The target is a bacterial toxin of the BrnT family: MEELYFEWDEDKRKSNIIKHGVDFADVVSIFYEESTLTIADPRHYDEERYIALGLDAKTRLVVVVHVYRDEDVIRIISARLADFKEKQQFEQVNYGR

The starting binder is an antibody Fv: VH: QVQLVQSGAEVKKPGSSVKVSCKASGGFSLFDIISWVRQAPGQGLEWMGWIVLFEGSTNYAQKFQGRVIITADESSNTAYMELNSLKSEDTAVYYCAKDSNYVRGNRPPRINRVLEIWGQGTMVTVSS VL: DIVLTQTPLSLPVSLGDQASISCRSSQSLVSSNGRTYLHWYLQKPGQSPKLLIYKVSNRYSGVPDRFSGSGSGTDFTLKISRVEAEDLGVYFCSQMTPNFRATFGAGTKLELK

The two are predicted to dock like this:
Amino acid sequence: MEELYFEWDEDKRKSNIIKHGVDFADVVSIFYEESTLTIADPRHYDEERYIALGLDAKTRLVVVVHVYRDEDVIRIISARLADFKEKQQFEQVNYGR
Amino acid sequence: QVQLVQSGAEVKKPGSSVKVSCKASGGFSLFDIISWVRQAPGQGLEWMGWIVLFEGSTNYAQKFQGRVIITADESSNTAYMELNSLKSEDTAVYYCAKDSNYVRGNRPPRINRVLEIWGQGTMVTVSS
Amino acid sequence: DIVLTQTPLSLPVSLGDQASISCRSSQSLVSSNGRTYLHWYLQKPGQSPKLLIYKVSNRYSGVPDRFSGSGSGTDFTLKISRVEAEDLGVYFCSQMTPNFRATFGAGTKLELK
Repeated sequence: MEELYFEWDEDKRKSNIIKHGVDFADVVSIFYEESTLTIADPRHYDEERYIALGLDAKTRLVVVVHVYRDEDVIRIISARLADFKEKQQFEQVNYGR
Repeated sequence: QVQLVQSGAEVKKPGSSVKVSCKASGGFSLFDIISWVRQAPGQGLEWMGWIVLFEGSTNYAQKFQGRVIITADESSNTAYMELNSLKSEDTAVYYCAKDSNYVRGNRPPRINRVLEIWGQGTMVTVSS
Repeated sequence: DIVLTQTPLSLPVSLGDQASISCRSSQSLVSSNGRTYLHWYLQKPGQSPKLLIYKVSNRYSGVPDRFSGSGSGTDFTLKISRVEAEDLGVYFCSQMTPNFRATFGAGTKLELK
């Protein structure tokens, strides 16, 4: 398995914990999971952003906005817990429920 | 494969509004992006905007900013495009189109960002 | 916004001819991940547009191999090696680069001489 490297703005990580209850350090595990669903973020940014829906290290379903700095370097921009509809869609796609 | 079925043709007076519907026969996924594209008679395709169902956010072409409202109703699997303050140059066929762009795994995503599936089109005629 | 300029606007052909359609972008379409979201659609008379080629050179499912796309940066080409009657219609290039609002070229009408 190829090793991934993660980066983020430390002040953003701290504010994300306060605002959303999610630590970027806990979400990196989603990028190793086959069940993680990723879509292109269609919002206009200077760089191509992606939105990943996957299970974090605490087995919570999270939504993670990120970019690739390189094939194996991922910058985490923001993270939050998934809502009920997002959980249903994740389960439908992965488990057929 | 999902089919997109649009509401029927409409005739409108200048200054009024139109709301065109687009229903997905197999339902929308939250990961779908729905775009609206119009085509005036004998003219090319013109992108109007999209809605991201996952977050409900919208983006509109500059030309339509302030006049177009794109919405979706998950319970009815229907997306809508409303165009306000109609003018004769708004006479066109209006298409909805679906962009399905999710992938699995830990590799950089190989997402296509395409309008893969198109509705049949809705003719809107604006005349006095 | 990105302007896509297609040439020619009208391309009269005989069946069996080769056809070549150009699409030029006002700015580079290479995104930060090195990918180019330049697509081609075919609209047959009385029909909705249909996806033909995506990301410069990839044929969509069911598209015959007589269709090929090429190009990079700002200059792109769609080629048809032998035109058949079912290929007649209007071809649009389109870009959906993440940094830009989506745009279409004006179209190229492929028609019989």

The site covers the target's strand from Leu37 to Ala40, the following loop with Pro42, Arg43 and Glu48, neighboring strands bearing Tyr50, Ile51 and Tyr68, and a helical stretch from Lys85 to Asn94. The prefixes H: and L: mark the binder's heavy and light chains, each numbered sequentially, and residues without a prefix are the target's. Every structure and binding outcome here comes from computation, with nothing measured.

The first variant combines H:S29K, H:F31Y and H:R113F, and is predicted to yield a far looser binder than the start. In CDR-H1, H:Ser29 originally hydrogen-bonds to Gln89, and H:Phe31 nestles among Leu37, Ile39, Leu53, Gln89 and Val93. H:Arg113 in CDR-H3 only grazes Ala40, Asp41 and Glu48. The variant cannot be placed reliably on the target, so its contacts are unknown. A tyrosine hydroxyl might suit that greasy patch poorly, but no single change can be blamed.

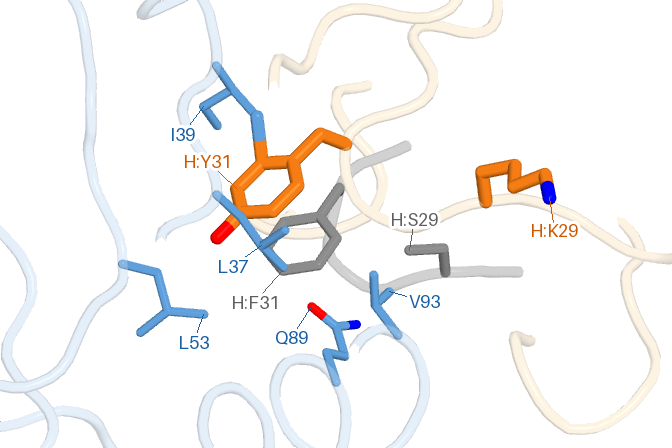
H:F31Y and H:S29K near Leu37, Ile39, Leu53, Gln89 and Val93, with old side chains in gray, new ones in orange and target residues in blue. Only one of the repeated predictions is pictured each time, with dashes for its possible hydrogen bonds; the text goes by what most predictions agree on, which may be fewer bonds.

The predicted outcome of H:V52W, in CDR-H2, is a large gain in binding. Valine reaches only Pro42, while tryptophan spreads across Asp41, Pro42, Arg43 and Ile51. Its broad, flat ring probably covers surface that valine leaves open. Other contacts shift too: H:Phe54 leaves Ile51, and the H:Gly105 backbone finds a hydrogen bond to Thr38. This becomes the best design so far.

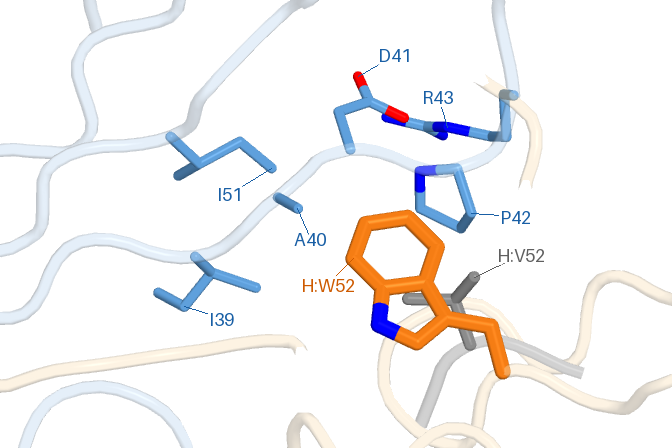
H:V52W beside Asp41, Pro42, Arg43 and Ile51.

H:R107Q, in CDR-H3, is expected to leave the binder on par with the best design so far. Arginine brushes Glu2, Leu4, Tyr68 and Glu71, whereas glutamine settles against Leu4 and Phe31 and hydrogen-bonds to Thr38 and Tyr68. However, H:Gly105 loses its bond to Thr38, turning to Glu34, and H:Asn106 lets go of Phe31. The loop seems to trade one set of contacts for another, and arginine stays.

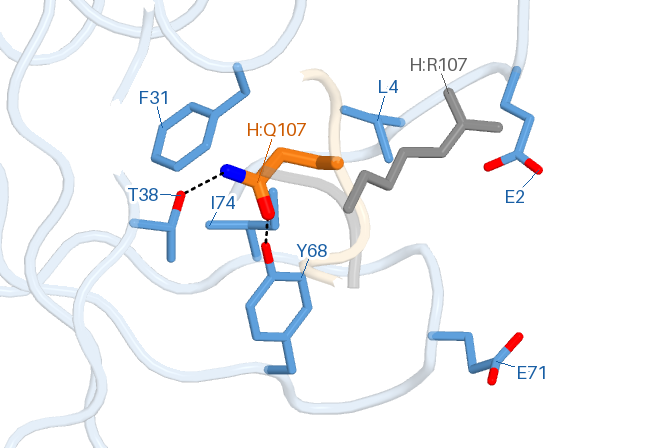
H:R107Q with Leu4, Phe31, Thr38 and Tyr68.

For the H:W52E variant, predicted affinity falls sharply. Glutamate keeps Pro42 but gives up Asp41, Arg43 and Ile51, and the backbone hydrogen bond between H:Asn101 and Ala40 disappears. The likely cost is the loss of the ring's coverage, perhaps worsened by a negative charge near Asp41. Tryptophan is kept.

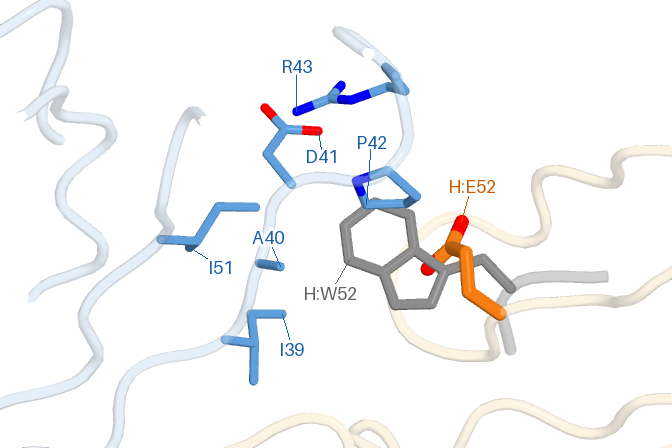
H:W52E beside Asp41, Pro42, Arg43 and Ile51.

L:S31T, in CDR-L1, yields a modelled binder about equivalent to the best design so far. Serine and threonine both offer a hydroxyl, and both hydrogen-bond to Glu48. With that role preserved, the extra methyl group appears to matter little, and the change is not adopted.

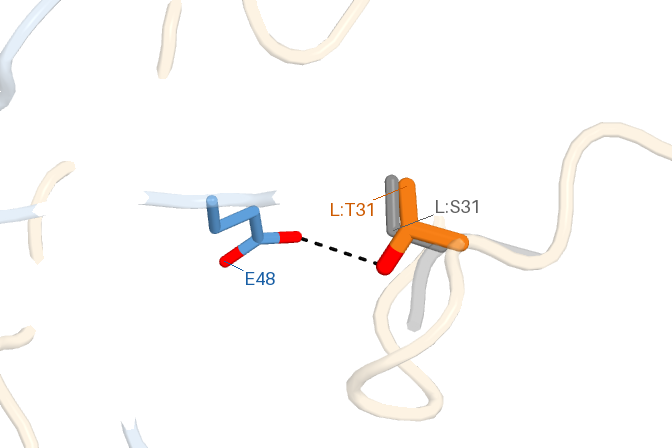
L:S31T next to Glu48.

The predicted outcome of H:E55L, H:V103A and L:P98S together is no real change in binding. In CDR-H2, leucine gives up glutamate's salt bridge and hardly reaches Arg43. In CDR-H3, alanine keeps valine's hydrogen bond to Thr38, which runs between backbones and needs no particular side chain. In CDR-L3, serine retains proline's contact with Tyr45 but not with Glu48. The salt bridge may be dispensable, though gains elsewhere, such as H:Asn101 against Ala40, could mask its loss. None of these changes is carried forward.

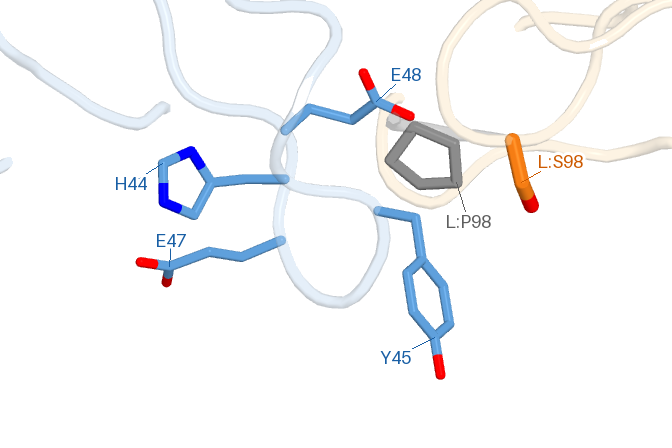
L:P98S near Tyr45 and Glu48.

H:Y102W, in CDR-H3, is expected to make the binder superior to the best design so far. Tyrosine rests against Ile39, and tryptophan keeps that contact while extending to Val93. The larger ring plausibly helps by spanning nonpolar side chains from both strand and helix. The design now carries tryptophans at H:52 and H:102.

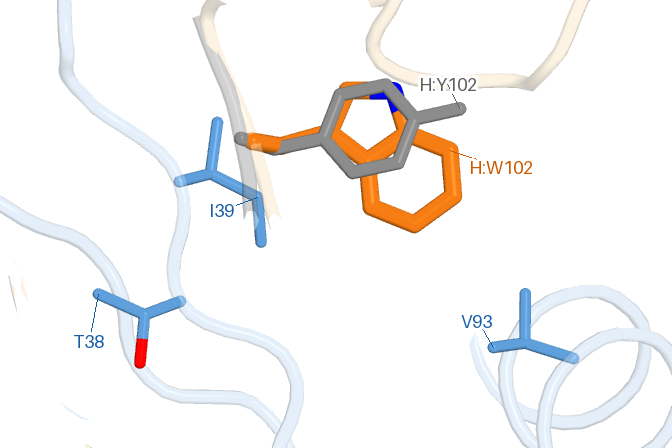
H:Y102W with Thr38, Ile39 and Val93.

For the L:T97N variant, computed affinity stays level. Neither threonine nor asparagine at this CDR-L3 position makes lasting contact with the target. L:Asn33 and L:Tyr37 pick up hydrogen bonds to Tyr50 and Glu48, respectively, without evident benefit, and threonine remains.

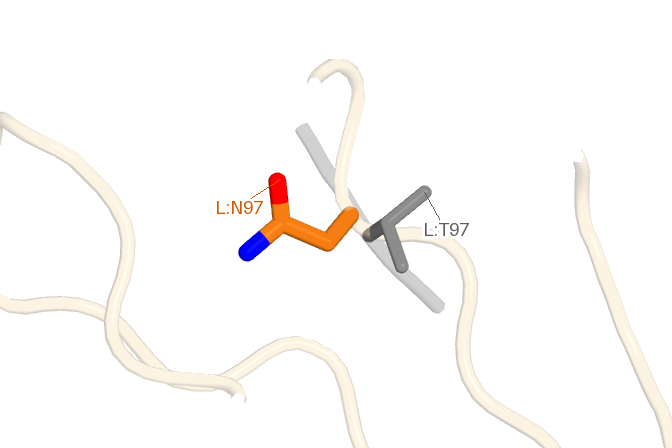
L:T97N, with no target residue close enough to be drawn.

H:I33F, in CDR-H1, yields a much looser binder in the prediction. Both side chains lie against Pro42, so the ring gains no new partner. Meanwhile H:Trp52 loses Asp41, H:Leu30 loses Glu86, and CDR-H3 shifts to bring H:Pro109 onto the target. One reading is that phenylalanine crowds a spot already filled and unsettles its neighbors. Isoleucine stays.

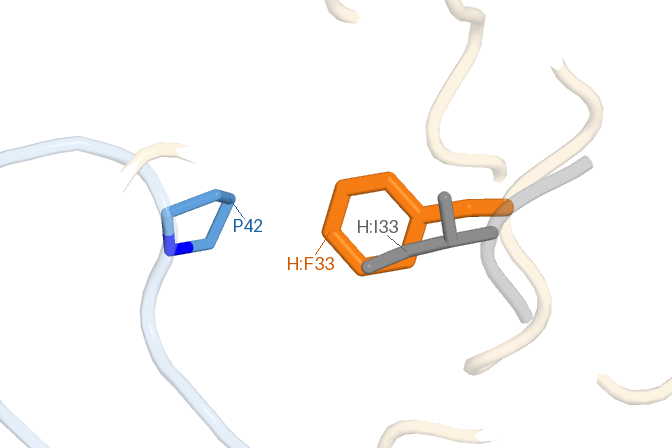
H:I33F against Pro42.

The computed outcome of H:N106F, in CDR-H3, is essentially unchanged binding. Asparagine touches Phe31, Tyr32 and Glu33, hydrogen-bonding to the backbone of the latter two. Phenylalanine cannot make those side-chain bonds, but it holds on to Phe31, its backbone bonds to Tyr68, and H:Arg107 gains a salt bridge with Glu2. These exchanges may cancel out, and the change is set aside.

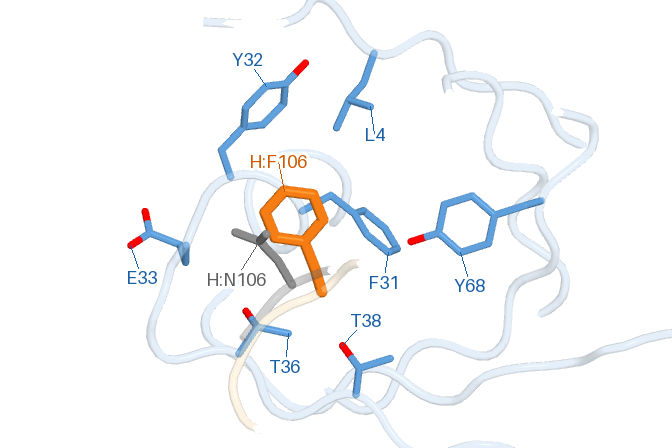
H:N106F among Phe31, Tyr32, Glu33 and Tyr68.

L:S31T, now tried with H:Trp102 present, is again predicted to be on par with the best design so far. Threonine keeps the hydrogen bond to Glu48 and also leans against that residue, while L:Asn33 loses its own bond to it. Either small hydroxyl side chain seems adequate, and serine is retained.

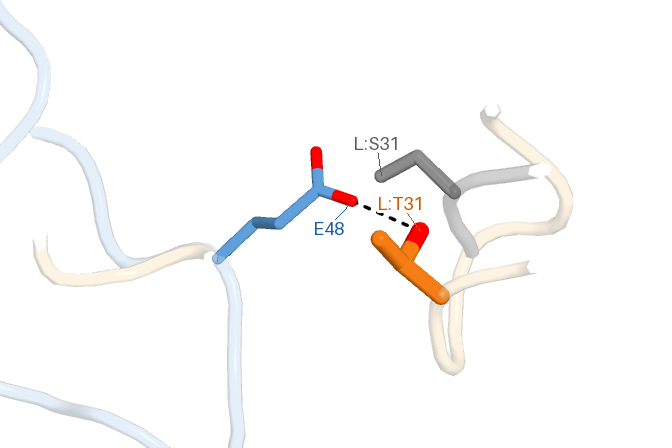
L:S31T and the target's Glu48.

For the H:W52F variant, predicted affinity falls. Phenylalanine contacts Ile39 and Pro42 but misses Asp41, Arg43 and Ile51, and the bond from H:Gly105 to Thr38 is lost. An aromatic ring alone is apparently not enough. Taken with valine and glutamate, this suggests that the reach of tryptophan's double ring is what counts, and it stays.

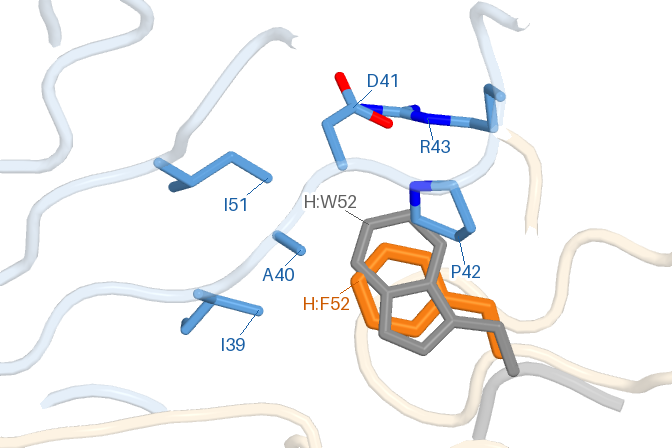
H:W52F with Ile39, Asp41, Pro42, Arg43 and Ile51.

H:D99I, H:P109Y and L:P98K, applied together, yield a binder predicted to be tighter. The two CDR-H3 positions have no persistent target contact before or after, and lysine in CDR-L3 drops proline's contact with Glu48. Elsewhere, H:Asn106 gains a hydrogen bond to Tyr68 and loses one to Tyr32. The contacts do not explain the improvement. Replacing prolines and a charged aspartate might alter loop shape, but no change can be credited alone. All three join the best design so far.

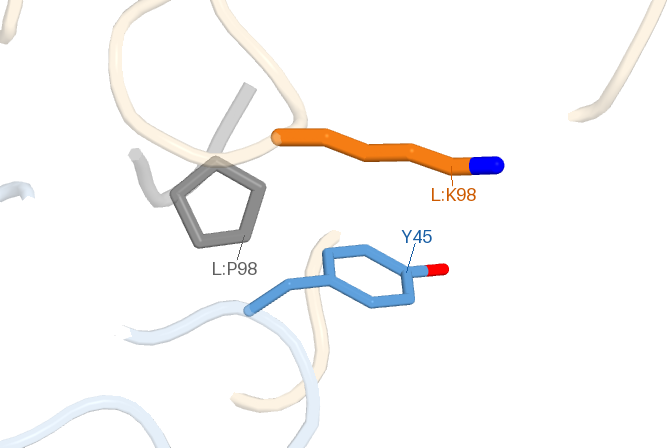
L:P98K near Tyr45, with the old binder laid onto the new pose.

The expected outcome of H:L30Q, in CDR-H1, is no real change in binding. Leucine lies along Lys85, Glu86 and Gln89, with a backbone hydrogen bond to Gln89. Glutamine keeps the first two neighbors and bonds to the Lys85 backbone instead. This polar helix surface seems to accept either side chain, and leucine is kept.

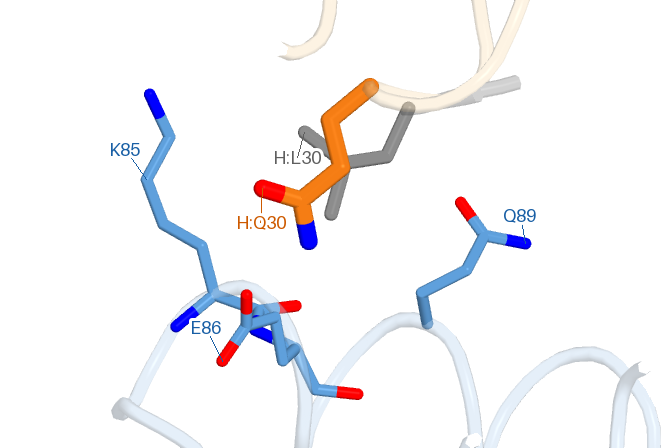
H:L30Q alongside Lys85, Glu86 and Gln89.

L:N33L, in CDR-L1, is predicted to leave the binder on par with the best design so far. Asparagine hydrogen-bonds to Glu48 and Tyr50, while leucine moves over to Tyr68 and Asp70. A new backbone bond from L:Ser32 to Glu48 and a salt bridge between L:Arg35 and Glu71 may make up the difference. Asparagine remains.

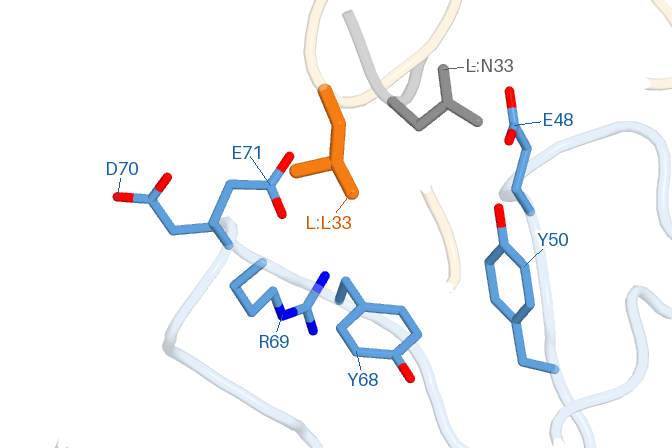
L:N33L with Glu48, Tyr50, Tyr68 and Asp70.

The best design overall carries H:V52W, H:D99I, H:Y102W, H:P109Y and L:P98K. It has a confidently modelled interface and is predicted to bind far better than the start.

Its sequence is: VH: QVQLVQSGAEVKKPGSSVKVSCKASGGFSLFDIISWVRQAPGQGLEWMGWIWLFEGSTNYAQKFQGRVIITADESSNTAYMELNSLKSEDTAVYYCAKISNWVRGNRPYRINRVLEIWGQGTMVTVSS VL: DIVLTQTPLSLPVSLGDQASISCRSSQSLVSSNGRTYLHWYLQKPGQSPKLLIYKVSNRYSGVPDRFSGSGSGTDFTLKISRVEAEDLGVYFCSQMTKNFRATFGAGTKLELK

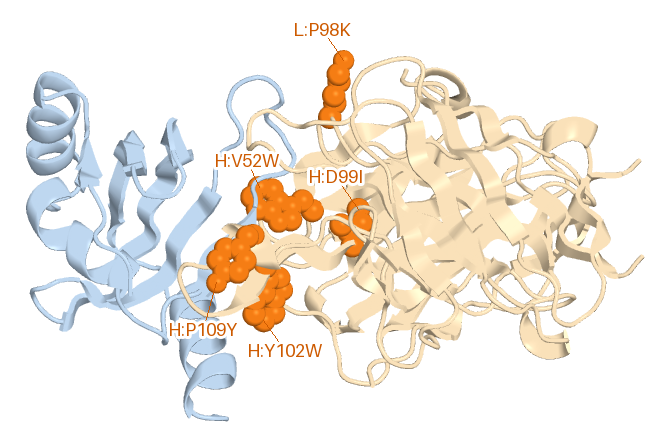
The whole final complex, with the target in pale blue, the binder in pale orange and side chains that differ from the start as orange spheres.

For this target, the predictions favor broad nonpolar coverage in two places: tryptophan at H:52, over Asp41 to Arg43 and Ile51, and tryptophan at H:102, across Ile39 and Val93. Around them, the best model sets a compact isoleucine at H:33 against Pro42 and H:Phe31 against Ile39 and Leu53. CDR-H3 grips the strand through backbone hydrogen bonds from H:101, H:103 and H:105 to Ala40, Thr38 and Thr36. H:Ile99, H:Tyr109 and L:Lys98 are favored only as a set.

Polar side chains line the rim, with CDR-L1 and H:Arg113 meeting Glu48, H:Glu55 meeting Arg43, and H:Glu74 meeting Lys85. The substitutions tried singly at H:30, H:106, H:107, L:31 and L:33 are tolerated but bring no predicted gain. The predictions argue against a smaller or acidic side chain at H:52, a bulky ring at H:33, and the combination of H:S29K, H:F31Y and H:R113F.